# Recognition of a Phage Protein by a Nanobody

The starting design was a nanobody set against a largely helical surface of an HK97 gp10 family phage protein from Megamonas.

Target sequence: MSKFTIEDFIGRLNEVQKLLPDEAEKVMQTGTNKMKKAIEKRTPITGKNHKNKLRYSWKKRVTGASINTLRGEIYSKAPHFHLVERGHIKLNRKGEPIGFVQGKFFKEKAIDENIDDIKSDMKEKLLRRIKRKLRG

Starting nanobody: EVQLVESGGGLVQAGGSLRLSCAASGSTSSVLQRRWYRQAPGKQRELVASILILDITEYVDSVKGRFTISRDNAENTLYLQMNSLKPEDTAVYYCWDRRAGPNNPRYWGQGTQVTVSS

In silico complex, binder last:
């Protein structure tokens, strides 16, 4: 299983979660979904069977609301993820090495390219939601 | 039931400084928002400064750069540092809390007098 987790990287999401849990959860849902889409965009379309394509294997969930520690999880249980991401040894019919298929590191690249922008967007959205919720 | 008690008011010459405090007691509920209001004789009460969660602060234009709202969460205390005071700042200053819970209840202090002489 491949997994990436967004935690309280905006510094004080736990404080907002305790006081305004719906607002904190909505911000985490949005940020987690944006990262999932970024990972999907870089995930290769592989195989001959559309039902099992690696790109469509990504799932998301937001957890930790009940313990005031919100986490945005993005994961895939696709059995061939590591072969595509990290590369693999190519074998002949006898099981003998005949080469190496180079890894693409698409998940790693998607995270590196997008995480700072997603953090910034989540922070702005959180501040706007707090101001809107507490107007009056 | 939350009780708010202001202190630190008094008489000061124009250009001087005062620091107001607001001690809160009687509740374990978390603070969503805290404010200072003021009311001059014969005028309506007006917002002076506000602090929200994440230390988001807002000020009325007439006090920007002169007044600073702050808080100490551990001691459940709100502050207003008032610098470069003017006679126009003369008023009763009130602290105000908005707490987490059903209907997000709001509480007022009894006020402290600030008088700025020319």
């Amino acid at each position: 299983m491949s997994k990436f987790t967004i935690e309280d990287f905006i510094g004080r999401l736990n404080e907002v979660q305790k006081l305004l849990p719906d607002e904190a959860e909505k911000v985490m849902q949005t940020g987690t979904n944006k990262m999932k889409k970024a990972i999907e965009k870089r995930t290769p379309i592989t195989g001959k069977n559309h039902k099992n394509k690696l790109r469509y294997s990504w799932k998301k969930r937001v957890t930790g609301a009940s313990i005031n520690t919100l986490r945005g999880e993005i994961y895939s249980k696709a059995p061939h993820f590591h072969l595509v991401e990290r590369g693999h040894i190519k074998l002949n019919r006898k099981g003998e090495p005949i080469g190496f298929v180079q890894g693409k590191f698409f998940k790693e690249k998607a995270i590196d390219e997008n995480i700072d922008d997603i953090k910034s967007d989540m922070k702005e959205k959180l501040l706007r939601r707090i101001k809107r919720k507490l107007r009056g | 039931e939350v009780q708010l008690v202001e202190s630190g008011g008094g008489l000061v010459q124009a250009g001087g400084s005062l620091r107001l405090s607001c001690a809160a007691s009687g509740s374990t509920s978390s603070v969503l928002q805290r404010r200072w209001y003021r009311q001059a004789p014969g005028k309506q009460r007006e917002l002076v400064a506000s602090i929200l969660i994440l230390d988001i602060t807002e000020y009325v234009d007439s006090v920007k750069g002169r007044f600073t709202i702050s808080r100490d969460n551990a001691e459940n205390t709100l502050y207003l540092q008032m610098n470069s005071l003017k006679p126009e700042d003369t008023a009763v200053y009130y602290c105000w809390d908005r707490r987490a819970g059903p209907n997000n209840p709001r509480y007022w202090g009894q006020g402290t007098q600030v008088t700025v002489s020319s």

All structures and binding effects described here are computed estimates that only experiment could confirm. Residues are numbered sequentially along each chain, without an antibody numbering scheme.

The nanobody met two stretches of the target, one near each end of the chain. In CDR2, I53 lay against the target's V16, L19, L20 and I130, while L54 touched R12, E15, V16 and I130 and I56 rested on L127, I130 and K131. The nanobody's L32 and L52 both reached the target's L134, with L32 also meeting L19. The nanobody's R35 and R98 formed hydrogen bonds to the target backbone at G136 and L134, respectively.

## D55W

Swapping in D55W was predicted to leave the nanobody a weaker binder of the target. The CDR2 aspartate had only grazed the target's R12, and the tryptophan mutant could not be placed reliably. Losing a negative charge near an arginine may have mattered, as may the added bulk.

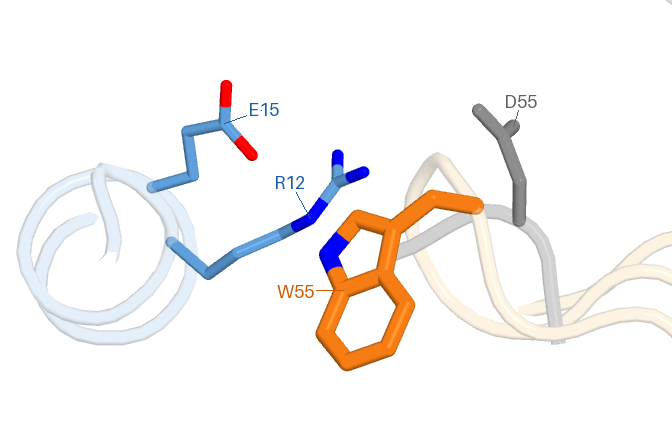
The D55W change near the target's R12 and E15, with the old side chain in gray, the new one in orange and target residues in blue. Here and below, any dashes link polar atoms that lie close in one sampled model; the description keeps to bonds found in a majority of the models.

## Q33Y

The computed outcome of Q33Y was a loss of binding. In CDR1, Q33 had made only glancing contact with the target's L134, and with tyrosine there no dependable binding mode emerged. So faint an original contact does not explain the loss.

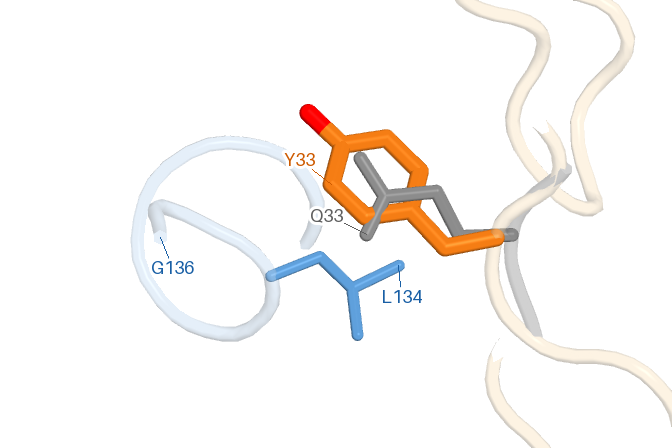
Q33Y laid onto the earlier design's pose, beside the target's L134 and G136.

## I53H

Honestly, the I53H mutant looked like a large step backward in predicted binding. The CDR2 isoleucine had sat among the target's V16, L19, L20 and I130, whereas the histidine mutant found no convincing placement. These residues offer a polar ring no side-chain hydrogen bonds, so burying one there was probably costly.

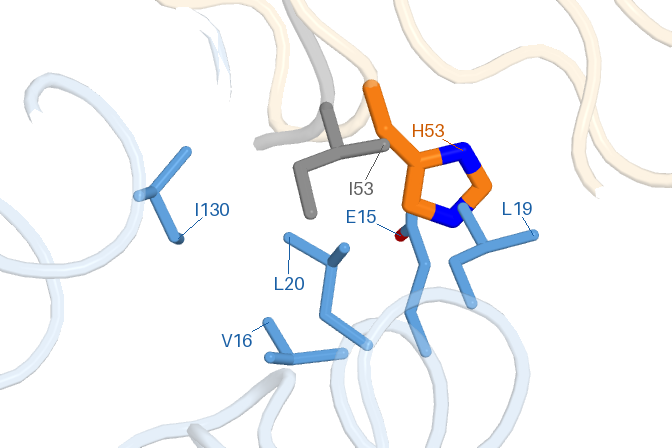
I53H laid onto the earlier design's pose, among the target's E15, V16, L19, L20 and I130.

## Q33R

With Q33R, the modelled hold of the nanobody on the target was essentially unchanged. Like glutamine, the arginine brushed the target's L134, and it also reached lightly toward R135 and G136. The nanobody's I53 exchanged the target's L20 for L134, and L54 picked up I10. A flexible polar side chain seemed tolerable here, but the starting design remained the best so far.

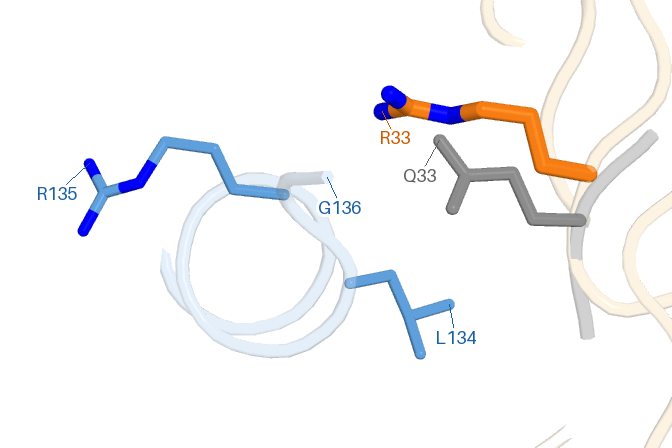
Q33R beside the target's L134, R135 and G136.

## L52G, I53W and I56H

Together, L52G, I53W and I56H were predicted to weaken binding greatly. These CDR2 positions had covered much of the target's hydrophobic surface, from V16 and L19 across to L127, I130 and L134, and the mutant's position was left uncertain. Glycine removed a side chain, tryptophan added bulk and histidine added polarity. Any of them could have spoiled the fit.

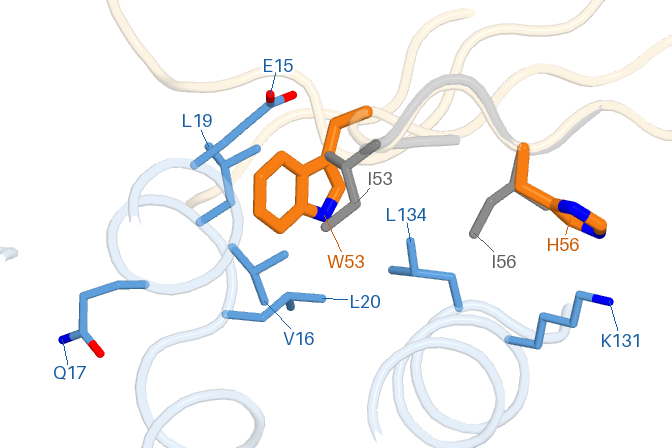
I53W and I56H laid onto the earlier design's pose, near target residues including V16, L19, L20, K131 and L134.

## S30A, V31P and R98K

In the mutant carrying S30A, V31P and R98K, predicted recognition of the target was poorer than in the best design so far. The CDR1 residues S30 and V31 had skimmed the target's L19, and R98 in CDR3 had bonded to the backbone of L134. No trustworthy arrangement replaced these contacts. Proline may have bent CDR1, or the shorter lysine may have missed the bond, but the effects could not be separated.

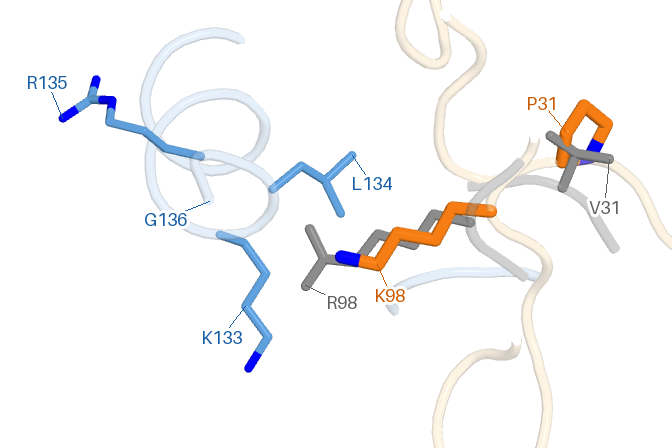
R98K and V31P with the target's K133, L134, R135 and G136.

## L54I

Swapping in L54I was predicted to make the nanobody a stronger binder. Isoleucine kept the leucine's contacts with the target's R12, V16 and I130, drew away from E15 in this model, and gained a backbone hydrogen bond with R12. Because it branches closer to the main chain, isoleucine may have settled CDR2 into a shape suited to that bond while staying hydrophobic. This mutant became the best design so far.

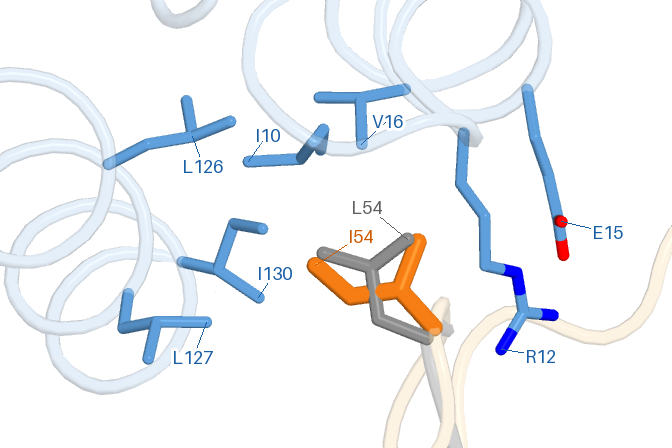
L54I amid target residues including I10, R12, E15, V16 and I130.

## S29F, R98M and A100K

The computed outcome of S29F, R98M and A100K was a gain in binding. In CDR3, A100 had made no lasting contact, but K100 lay along the target's L19 and hydrogen-bonded to its backbone. Lysine suits such a role, having a hydrocarbon stem and a bond-donating tip. M98 gave up the arginine's bond to the target's L134 and only grazed it, while position 29 in CDR1 stayed clear of the target.

Elsewhere, the nanobody's I54 gained contact with the target's I10, and S30 eased off L19. K100 is a plausible source of the gain, though it was not tested alone. All three changes were carried forward.

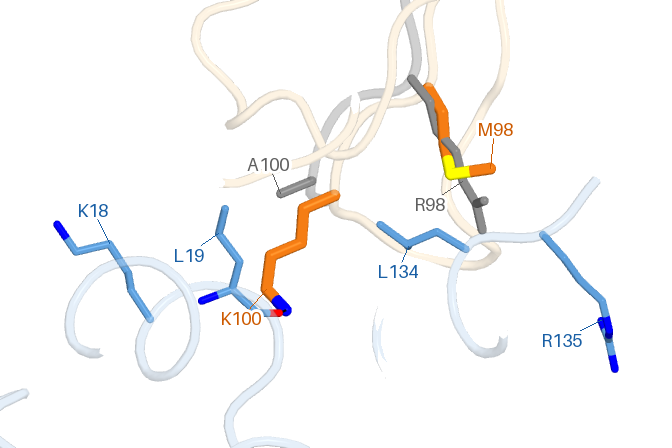
R98M and A100K near the target's K18, L19, L134 and R135.

## S30G

Honestly, the S30G mutant looked like a wash for predicted binding. Serine and glycine alike made only faint contact with the target's L19, suggesting that this CDR1 side chain contributed little. The nanobody's E58 gained a salt bridge with the target's R135 and K100 bonded to the backbone of K18, while I54 lost I10. The change was not kept.

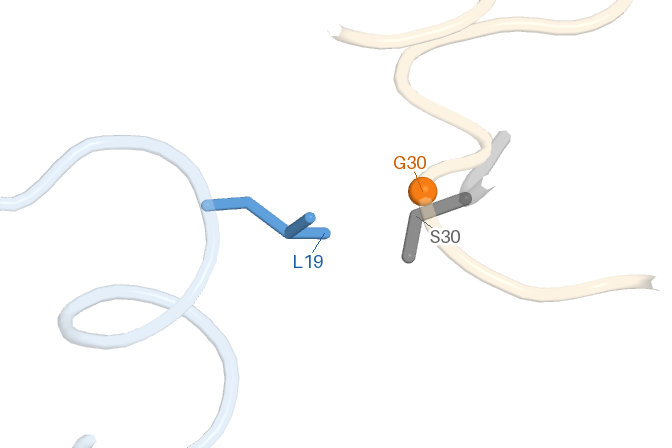
S30G next to the target's L19.

## D55W, revisited

With D55W, now made in the best design so far, the modelled hold on the target loosened. In this background D55 formed a salt bridge with the target's R12. Tryptophan lay against R12 and V16 instead, while the nanobody's I53 lost V16 and I54 lost both I10 and its backbone bond to R12. The ring apparently sacrificed a charge pair and disturbed its neighbors, and aspartate was retained.

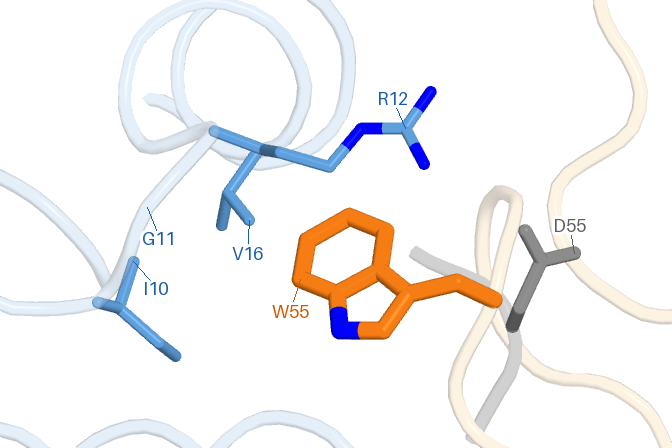
D55W beside the target's I10, G11, R12 and V16.

## I54N

I54N sharply weakened predicted binding. The isoleucine had nestled against the target's I10, R12, E15 and V16 and made the backbone bond to R12, but the asparagine mutant had no well-defined placement. Asparagine is not much smaller, so its polar amide was probably a poor substitute for a hydrocarbon surface.

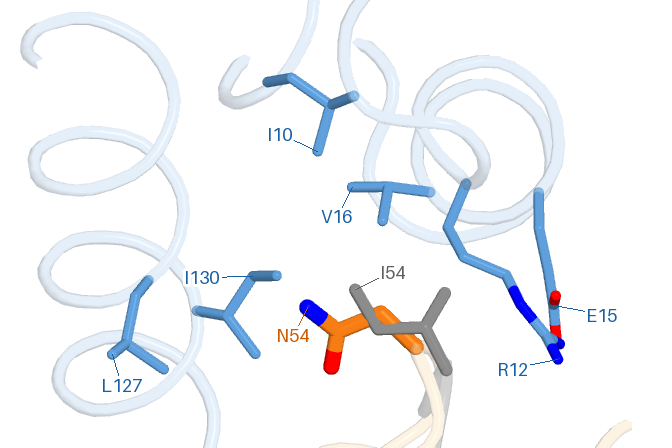
I54N among the target's I10, R12, E15, V16, L127 and I130.

## Q33Y, I53P and I54L

In the mutant combining Q33Y, I53P and I54L, computed recognition was poorer than in the best design so far. The nanobody's Q33 by now bonded to the backbone of the target's L134, and Y33 kept such a bond while leaning on that residue. P53 retained the target's L19 and I130 and added L134, but let go of V16 and L20. L54 stayed in the hydrophobic patch without the backbone bond to R12.

A new salt bridge between the nanobody's E58 and the target's R135 evidently did not compensate. The result agreed with the earlier single changes, which favored glutamine over tyrosine at 33 and isoleucine over leucine at 54, but the proline's share was unknown.

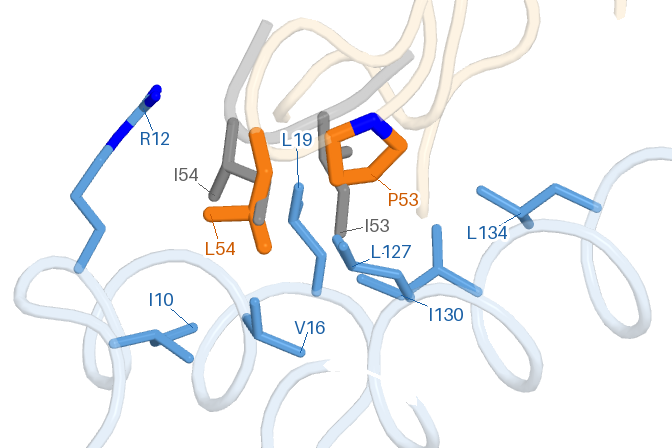
I54L and I53P with target residues including R12, V16, L19, I130 and L134.

## L32Y, I54V and K100Y

Swapping in L32Y, I54V and K100Y was predicted to leave the nanobody a far weaker binder, and it could no longer be positioned with confidence. L32 had spanned the target's L19 and L134, I54 had fitted beside R12 and V16, and K100 had bonded to the backbone of L19. The tyrosines may have crowded L19, or valine may have been too short, but no one change could be blamed.

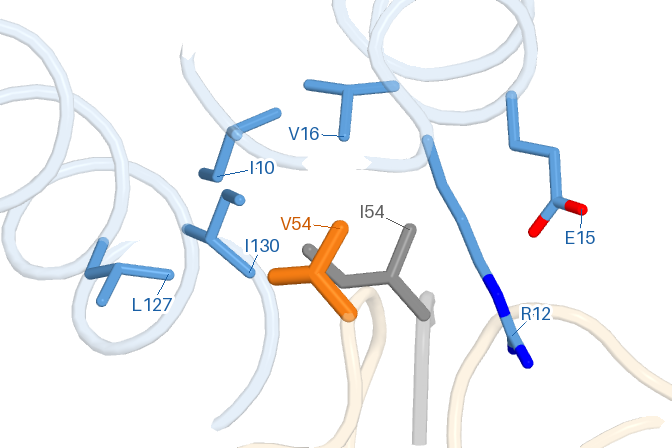
I54V near the target's I10, R12, E15, V16, L127 and I130.

## I54G

The modelled outcome of I54G was a large loss of binding. Glycine removed the side chain that had met the target's I10, R12, E15 and V16, and no credible complex emerged. Although glycine can still make backbone hydrogen bonds, it probably left a gap and a more mobile CDR2.

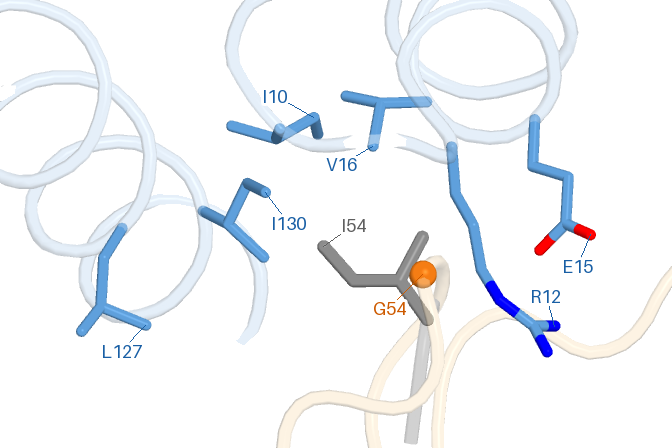
I54G with the target's I10, R12, E15, V16, L127 and I130.

## P102S, N104F and P105L

Honestly, the mutant with P102S, N104F and P105L looked like an improvement in predicted binding. None of these CDR3 positions had touched the target consistently. F104 now rested against the target's K133 and L134, where a lysine stem and a leucine offer an aromatic ring nonpolar surface. S102 and L105 stayed away from the target, though replacing the prolines may have let the loop bring F104 into place. The three changes were kept as a group.

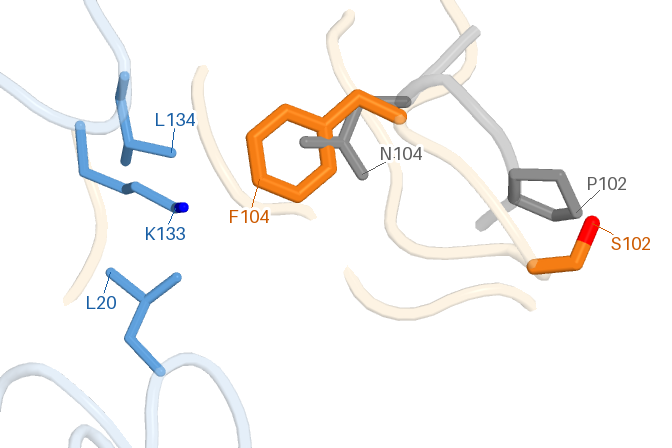
N104F and P102S near the target's L20, K133 and L134.

## The resulting design

This last mutant was the best design overall, carrying S29F, L54I, R98M, A100K, P102S, N104F and P105L. It was predicted to bind far better than the starting nanobody, although confidence in the modelled interface was only moderate.

Final nanobody: EVQLVESGGGLVQAGGSLRLSCAASGSTFSVLQRRWYRQAPGKQRELVASILIIDITEYVDSVKGRFTISRDNAENTLYLQMNSLKPEDTAVYYCWDMRKGSNFLRYWGQGTQVTVSS

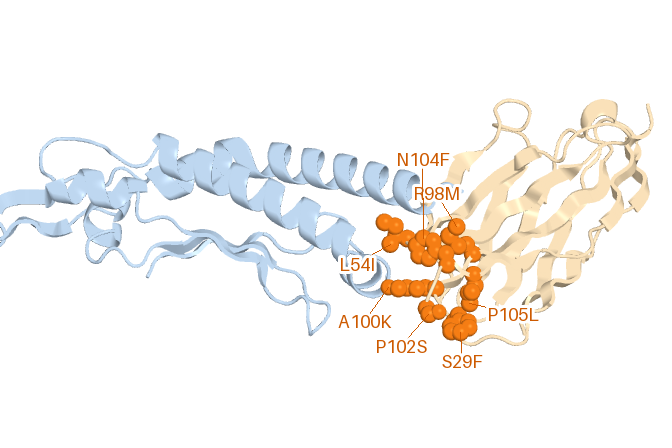
The whole final complex, with the target in pale blue, the nanobody in pale orange and the side chains that differ from the start as orange spheres.

## What the target wants from a binder

The predictions favored aliphatic CDR2 side chains on the target's hydrophobic surface. The nanobody's I53 covered V16, L19, L20 and I130, while I54 met I10, R12 and V16 and made a backbone bond to R12. L52 and I56 extended the cover over L127, I130 and L134. The target's L134 was also surrounded by the nanobody's L32, M98 and F104, though the last two arrived only in groups of changes.

Around this core, the favored design supplied polar partners. The nanobody's D55 and E58 paired with the target's R12 and K131, and its Q33, R35 and K100 bonded to the target backbone at L134, G136 and L19. The framework residue R71 remained near the like-charged R12 of the target, a possible liability that went untested.

Changes at nanobody position 30 to glycine and at 33 to arginine made little predicted difference. The predictions argued against tyrosine at 33 and tryptophan at 55, and, most strongly among single changes, against a polar side chain at 53 or 54 or no side chain at 54.